Engineer: The target is a nuclear transport factor 2 family protein from Pseudonocardia.

Target sequence: MNVEFVNDMPESRPTTDPLSTASAVPYPALTRAARELFRSIDAMDVAAVLEMFAEDCALRFANQERVLGRSGVRQVIEALFSGIRALNHSITGLWSGTWERGAVVSVESEVTYTGLDGVRLEPLPATSTLRIERGLIQDFRVFMDPSPLFPTET

Starting binder, the first current lead: QSLKEFFRRLARELRKYFRETIKKYSGKFKNPSLINLMRFFAFMFFKQLRRFMDENEDEADEEELREKFEKLKAKFKRLVKKLVQ

Predicted structure:
């Protein structure tokens, strides 16, 4: 089945439809921020990643407990980076919208982890939402099926 | 054949070690989501042992497999200890 989507932000045009004037943050700025986040993660640059988060942010990976605050995010990403050699996000889709306190970006990607022995795992599909407030990530959620990472037998 | 059986026994021992180590430290993790990261790392370390066996089947012996096994256990314990407190 082929599904054709226009995934780029449409050009701004005058219109009588009030919905066309509702955006608070330009789509190119949102896509740049999303790409910068994943570039910083792929560089395994803890400081660069954390600077994009609000001090009172939240992070949730899959169905795990919510992680609160910049210090909680630091703990989680430092843990991840200490146990892998590399990771890479290949972004396959970007979408944007709004929430009550600002913009939100949805990101589709394929994530490839490289173990400490240098062996690359098969890419895993993931989607993420980034809720933005005052230019910082207020809430970051990652949705993925982690079951390929936890085999049920020997 | 006997090397493959020895590997299977080591693999079971390694999985048990990872499970017990995570359980021993689970109450000491500051962030409960770290438990799942440790499980992910255990999976990756197990794949390292299996790959070592697959790549060295004709050249490796039981002593070399045991040595690799012990190194992976030590590396895993160091990771877990880094993440507590």
């Amino acid at each position: 089945m082929n599904v054709e989507f226009v995934n780029d932000m449409p050009e701004s045009r005058p219109t009588t439809d009030p919905l066309s004037t509702a955006s608070a943050v330009p789509y190119p700025a949102l896509t740049r921020a999303a790409r910068e986040l994943f570039r910083s993660i792929d560089a395994m640059d803890v400081a660069a990643v954390l600077e994009m988060f609000a001090e009172d942010c939240a992070l949730r990976f899959a169905n795990q407990e919510r992680v609160l605050g910049r210090s909680g995010v630091r703990q989680v990403i430092e843990a991840l980076f200490s146990g892998i050699r590399a990771l890479n996000h290949s972004i396959t889709g970007l979408w944007s919208g709004t929430w009550e306190r600002g913009a939100v970006v949805s990101v589709e990607s394929e994530v490839t982890y490289t173990g400490l022995d240098g062996v690359r795992l098969e890419p895993l599909p993931a989607t993420s939402t980034l809720r933005i407030e005052r230019g910082l990530i207020q809430d970051f959620r990652v949705f993925m099926d982690p079951s390929p990472l936890f085999p049920t037998e020997t | 054949q006997s090397l493959k059986e020895f590997f299977r026994r080591l693999a079971r021992e390694l999985r048990k070690y990872f499970r017990e180590t995570i359980k021993k430290y689970s109450g000491k993790f500051k962030n409960p989501s770290l438990i799942n990261l440790m499980r992910f790392f255990a999976f990756m370390f197990f794949k390292q042992l299996r790959r070592f066996m697959d790549e060295n089947e004709d050249e490796a012996d039981e002593e070399e497999l045991r040595e690799k096994f012990e190194k992976l256990k030590a590396k895993f314990k160091r990771l877990v200890k880094k993440l507590v407190q």

All the structures and binding outcomes discussed here come from computational prediction; none has been measured. The first mutant carries P32S, at the start of the binder's helix 2. Does P32S leave the predicted affinity intact?

Analyst: No, predicted affinity drops, so the starting design stays the current lead. P32 has no steady contact with the target, and S32 isn't placed reliably in the model either. The contacts therefore don't explain the loss.

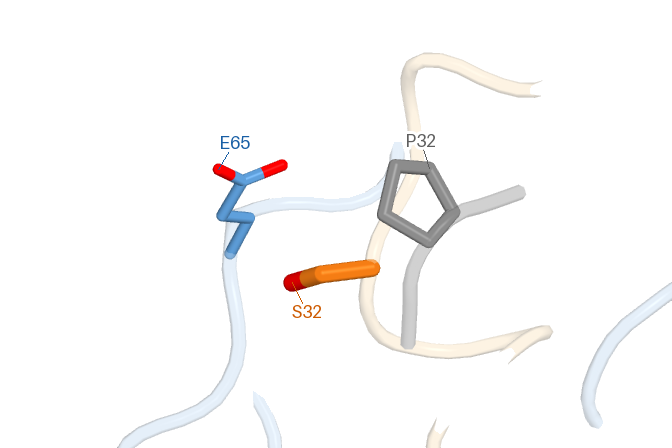
Close-up of P32S near the target's E65, with the old side chain in gray, the new one in orange and the target's residues in blue. Throughout, dashed lines are the polar contacts of just the one model drawn; the text follows the consensus of the predictions, so the two can differ.

Engineer: Next, F41M in helix 2 together with L83M in helix 3. Does this pair compromise predicted binding relative to the current lead?

Analyst: No, it roughly matches it, and the lead doesn't change. F41 lies against the target's A79, L80 and G83, while M41 keeps only G83. M83 still touches A79, as L83 did. The binder also shifts in the model: its N31 hydrogen-bonds to the target's Q75, L37 reaches V76 and M44 reaches Y113, while F43 loses P151. Those gains may offset the losses, but the two mutations can't be judged separately.

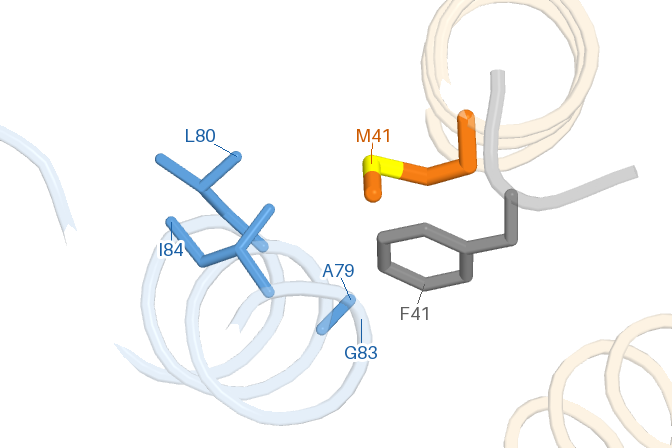
Close-up of F41M with the target's A79, L80, G83 and I84.

Engineer: Back on the starting design, L83V shortens that helix 3 side chain. Does it make the binder stick better in the predictions?

Analyst: Yes, predicted binding improves by a large margin, and L83V is carried forward in the new current lead. The listed contact is the same before and after: L83 touches the target's A79, and so does V83. Valine is smaller and still nonpolar, which suits a small alanine, but the contacts alone don't account for so large a gain.

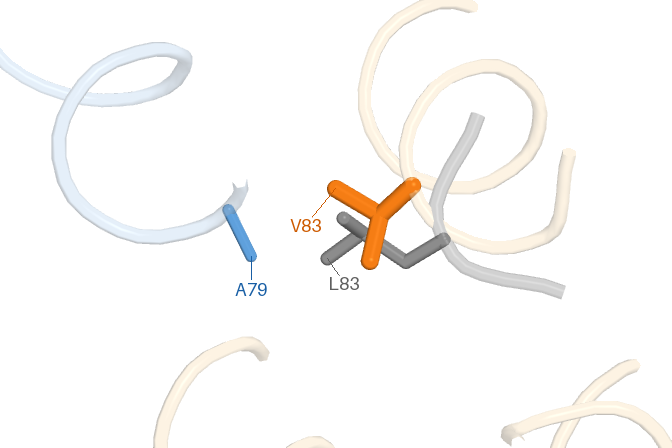
Close-up of L83V beside the target's A79.

Engineer: L34M, in helix 2, on that lead. Predicted gain, loss or no change?

Analyst: A predicted loss, so L34 stays. L34 rests against the target's V76; M34 touches Q75 instead. Trading a nonpolar neighbor for a polar one probably suits a greasy side chain less well.

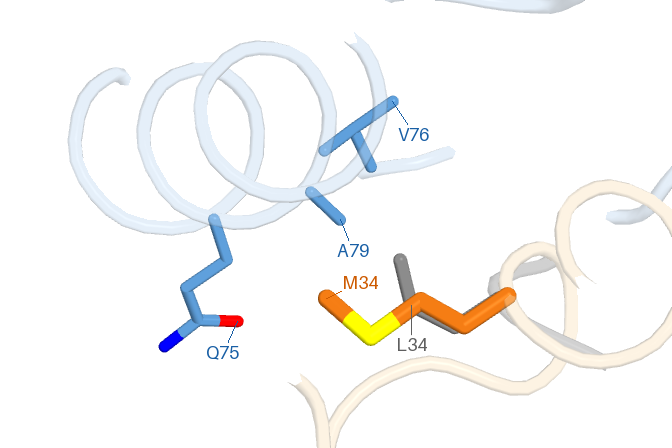
Close-up of L34M with the target's Q75, V76 and A79.

Engineer: N36F puts a large aromatic ring in helix 2. Is predicted binding enhanced by this mutant?

Analyst: Yes, enhanced, and N36F joins L83V in the current lead. N36 touches only the target's Q64. F36 keeps that contact and adds F61, M144, P146, L149 and F150. This is a largely nonpolar patch, so a big hydrophobic side chain likely suits it better than a small polar one. Nearby, the binder's F43 swaps P151 for P148, and F40 loses L121.

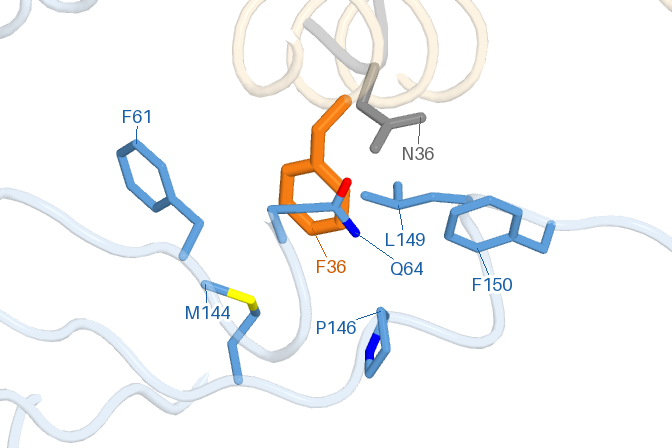
Close-up of N36F with the target's F61, Q64, M144, P146, L149 and F150.

Engineer: Now F36N, which restores the original residue there, combined with R39N, also in helix 2. Would the pair be a gain or a loss for predicted binding?

Analyst: A loss, and a large one; the lead stands. N36 falls back to Q64 alone, giving up the nonpolar patch. N39 still touches the target's F150, as R39 did. Elsewhere F43 regains P151 and the binder's K82 loses the target's S82. F36N by itself would simply restore the previous lead, which ranks only plainly lower, so R39N may add to the harm, though it isn't tested alone.

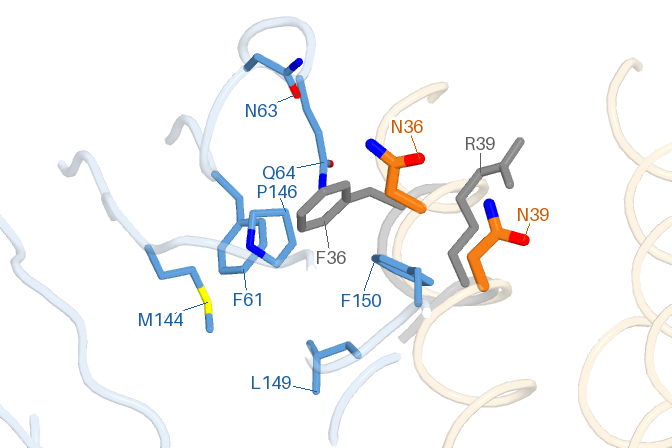
Close-up of F36N and R39N with the target's F61, N63, Q64, M144, P146, L149 and F150.

Engineer: Q48E gives helix 2 a negative charge near the target's D117. Does it leave predicted affinity intact?

Analyst: Yes, it stays about the same, and Q48 is retained in the lead. Both Q48 and E48 touch D117, but E48 sets two negative charges close together. That would be expected to cost something, yet no clear penalty is predicted. F40 gains L121, while L34 loses V76 and F43 loses P148; these changes don't settle why.

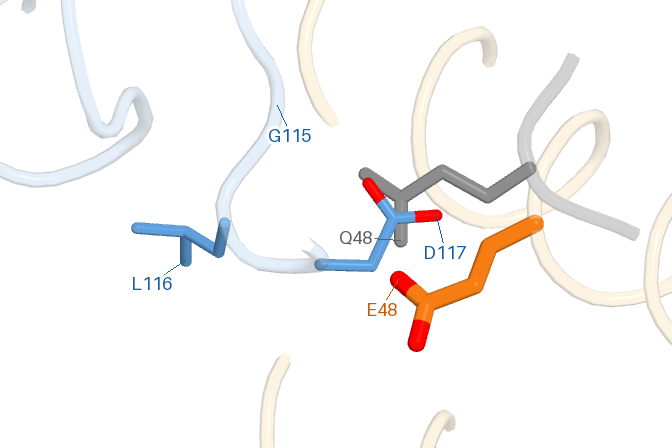
Close-up of Q48E with the target's G115, L116 and D117.

Engineer: F41Y and R51H come together, both in helix 2. Does this mutant compromise predicted binding?

Analyst: Yes, severely, so neither mutation is kept. Y41 hydrogen-bonds to the backbone of the target's A79, L80 and G83, but it no longer packs against A79 as F41 does. H51 keeps R51's contact with V119. The binder's R15 gains P151 and K68 forms a salt bridge with D117, while F36 loses F150. The added polar group on Y41 may sit poorly in a mostly nonpolar spot despite its hydrogen bonds, but the pair doesn't show which mutation does the damage.

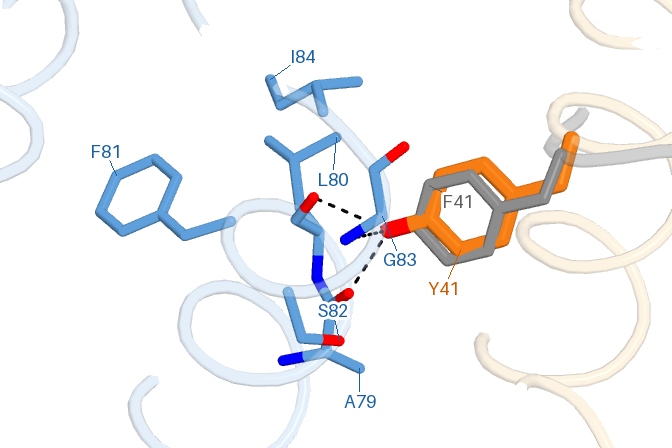
Close-up of F41Y with the target's A79, L80, F81, S82, G83 and I84.

Engineer: K82L replaces a charged helix 3 residue with a nonpolar one. Does it make the binder stick better in the predictions?

Analyst: No, predicted binding gets worse, and K82 stays. K82 lies against the target's S82, whereas L82 only grazes it. Leucine is probably a poorer partner for a polar serine. F40 gains L121 and F43 trades P148 for P151, but that doesn't rescue the mutant.

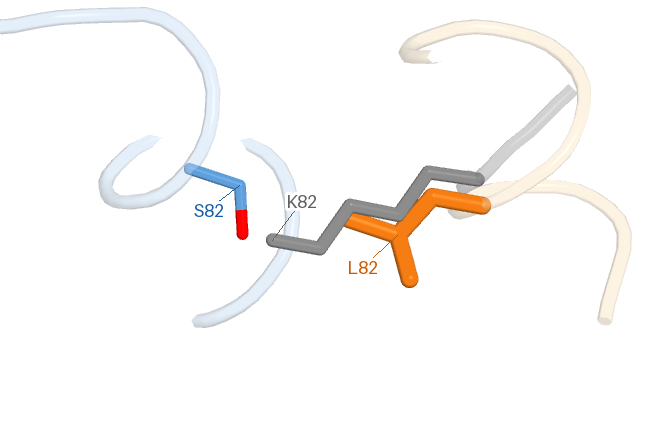
Close-up of K82L beside the target's S82.

Engineer: L34F with F41Y, both on helix 2. Predicted gain, loss or no change?

Analyst: A large predicted loss; the lead is unchanged. L34 touches the target's V76, and F41 covers A79, L80 and G83. Neither F34 nor Y41 is placed with confidence, so there are no dependable new contacts to read, and the blame can't be divided between them.

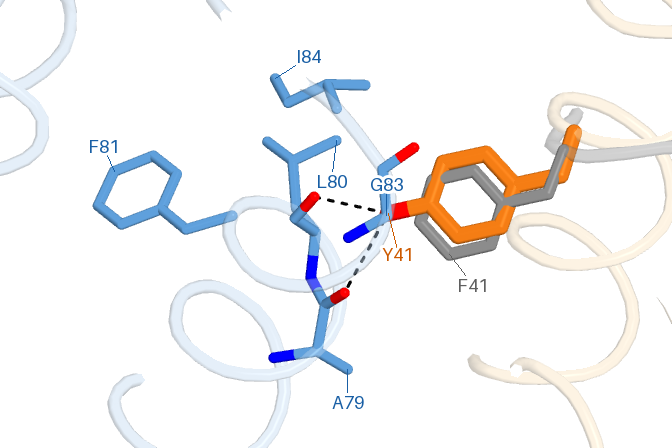
Close-up of F41Y with the target's A79, L80, F81, G83 and I84.

Engineer: L34S tests a small polar side chain at that first position, on its own. Is predicted binding enhanced?

Analyst: No, it is strongly diminished, and L34 stays. L34's contact with the target's V76 has no reliable replacement, since S34 isn't confidently placed. Serine is small and polar, so it likely offers little to a nonpolar valine.

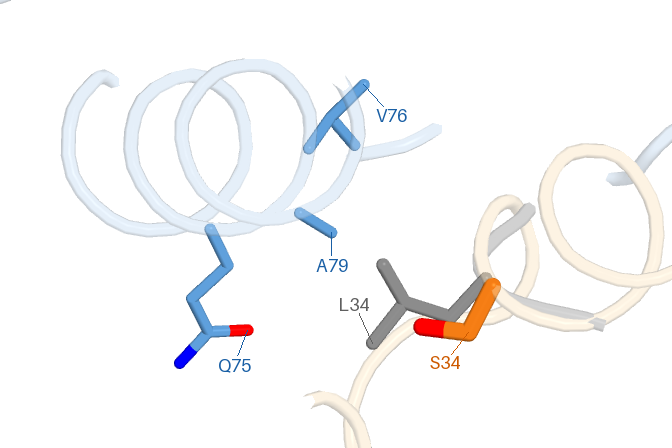
Close-up of L34S with the target's Q75, V76 and A79.

Engineer: F43Q swaps an aromatic ring in helix 2 for a polar side chain. A gain or a loss for predicted binding?

Analyst: A gain. The current lead now carries L83V, N36F and F43Q. F43 touches the target's P148 and L149; Q43 touches F150 instead. F40 gains P146, but F36 loses P146 and F150, and R39 loses F150. On balance contacts are lost, so they don't explain the improvement.

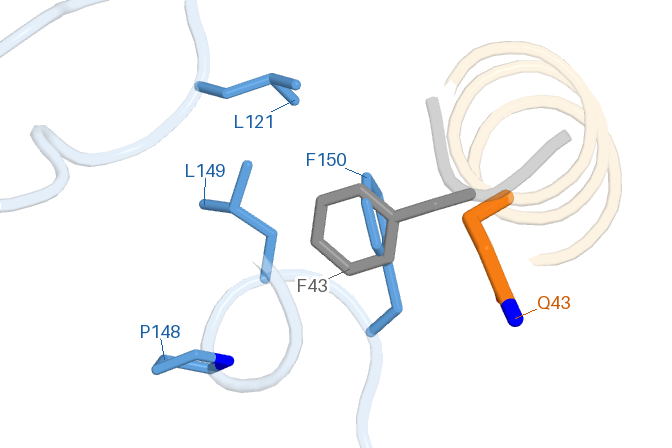
Close-up of F43Q with the target's L121, P148, L149 and F150.

Engineer: P32S returns on this lead, paired with L79F in helix 3. Does the pair leave predicted affinity intact?

Analyst: No, it drops, and the lead keeps P32 and L79. P32 now touches the target's E65. S32 touches Q64 and E65, hydrogen-bonding to Q64 and, through its side chain, to E65's backbone. F79 keeps L79's contacts with S82 and G83. F36 regains P146, but N31 loses its hydrogen bond to Q75, F40 loses P146 and K47 loses L121. Those losses may outweigh the new bonds; which mutation is responsible stays open.

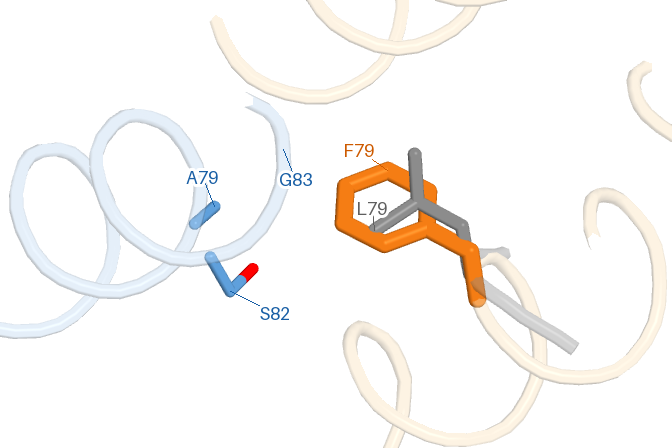
Close-up of L79F with the target's A79, S82 and G83.

Engineer: R15L in helix 1 and F36H in helix 2. Does this double mutant compromise predicted binding?

Analyst: Yes, heavily, so both original residues remain. R15 only grazes the target's P151 and E153, and F36 rests against Q64 in this lead. Neither L15 nor H36 is placed reliably. Histidine is smaller and more polar than phenylalanine, which may suit this area less, but R15L could contribute too.

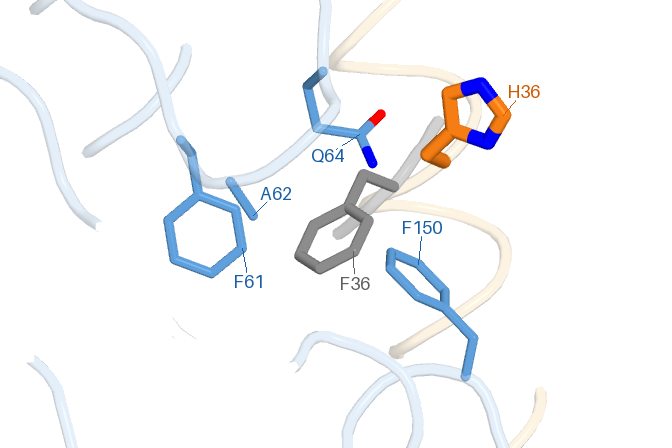
Close-up of F36H with the target's F61, A62, Q64 and F150.

Engineer: R50Q removes a positive charge from helix 2. Does it make the binder stick better in the predictions?

Analyst: No, predicted binding worsens, and R50 stays. R50 forms a salt bridge with the target's E153; Q50 only skims P151. Uncharged glutamine can't replace that salt bridge, which probably explains part of the loss. K47 also loses L121.

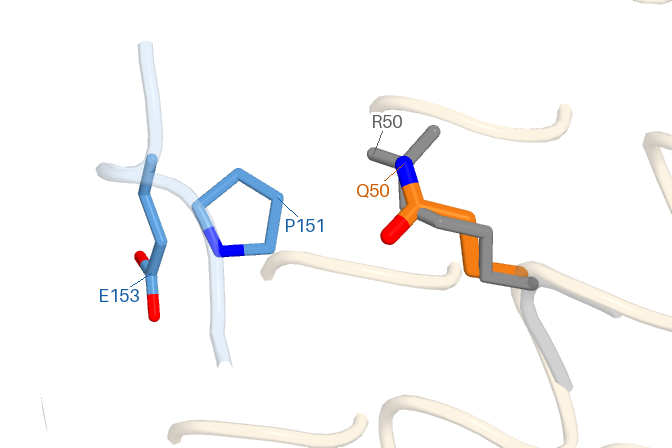
Close-up of R50Q with the target's P151 and E153.

Engineer: F41Y again, now with Q43L. Predicted gain, loss or no change?

Analyst: A large predicted loss, leaving the lead as it is. F41 covers the target's A79, L80 and G83, and Q43 touches F150. Neither Y41 nor L43 has a trustworthy position in the model, so the contacts can't separate their effects.

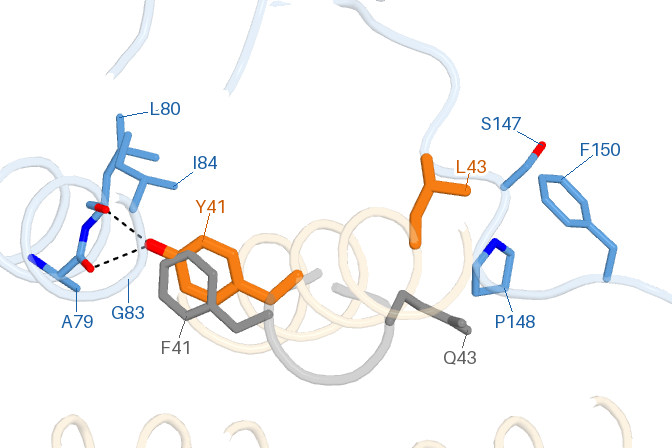
Close-up of F41Y and Q43L with the target's A79, L80, G83, I84, S147, P148 and F150.

Engineer: P32S and Q48E, each seen before, now together in helix 2. Is predicted binding enhanced?

Analyst: Yes, enhanced, and both mutations enter the current lead. P32 touches the target's E65. S32 keeps that contact and hydrogen-bonds to Q64, while its side chain and its backbone both hydrogen-bond to E65. E48 still touches D117 despite the like charges. S33 gains Q64, and F36 regains P146 and F150, against losses of N31's bond to Q75, L37's contact with V76 and F40's with P146. The new polar contacts may help, but neither mutation is tested alone on this lead.

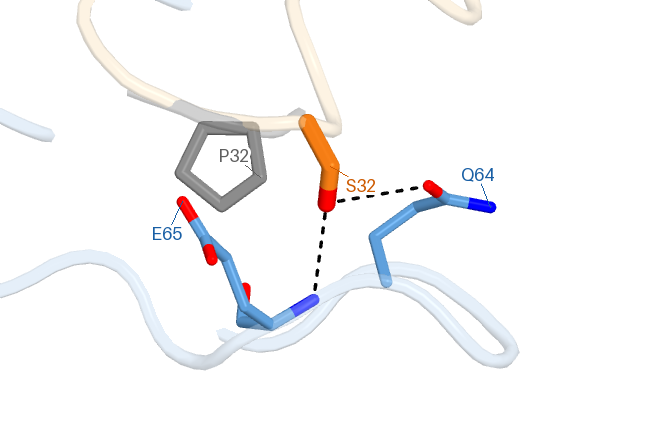
Close-up of P32S with the target's Q64 and E65.

Engineer: That completes the set. Which design is best overall?

Analyst: This last one, predicted to be far better than the start. It carries P32S, N36F, F43Q, Q48E and L83V.

Final design: QSLKEFFRRLARELRKYFRETIKKYSGKFKNSSLIFLMRFFAQMFFKELRRFMDENEDEADEEELREKFEKLKAKFKRLVKKVVQ

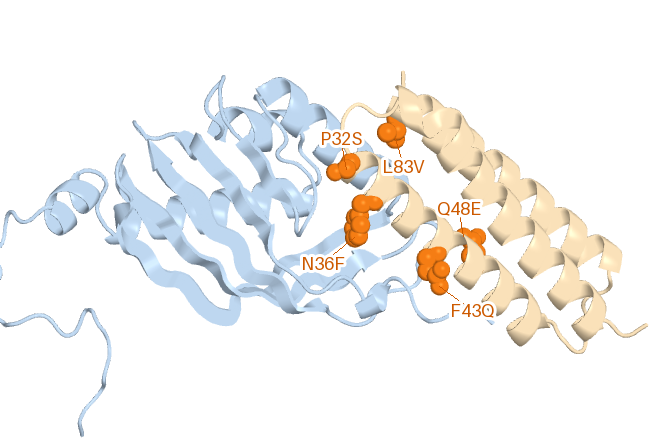
The whole final complex, with the target in pale blue, the binder in pale orange and the side chains that differ from the start as orange spheres.

Engineer: So what does this target want from a binder?

Analyst: The predictions favor a mostly nonpolar helix 2 face with polar and charged residues around it. Leucine at 34 suits the target's V76: methionine is worse and serine far worse. Phenylalanine at 36 suits the patch around F61, P146 and F150, and asparagine and histidine there both appear in much weaker pairs. At 41, phenylalanine covers A79, L80 and G83. Tyrosine is best avoided, since all three mutants carrying it fall far behind, though always with a second mutation.

In helix 3, valine at 83 is favored beside A79, and lysine at 82 over leucine. R50 is worth keeping for its salt bridge with E153. Glutamine at 43 beats phenylalanine, for reasons the contacts don't show. Serine at 32 depends on context: it loses alone on the start and alongside L79F, and wins only with Q48E, which is neutral by itself on an earlier lead. That pair is best treated as a unit until each half is tested on the same lead.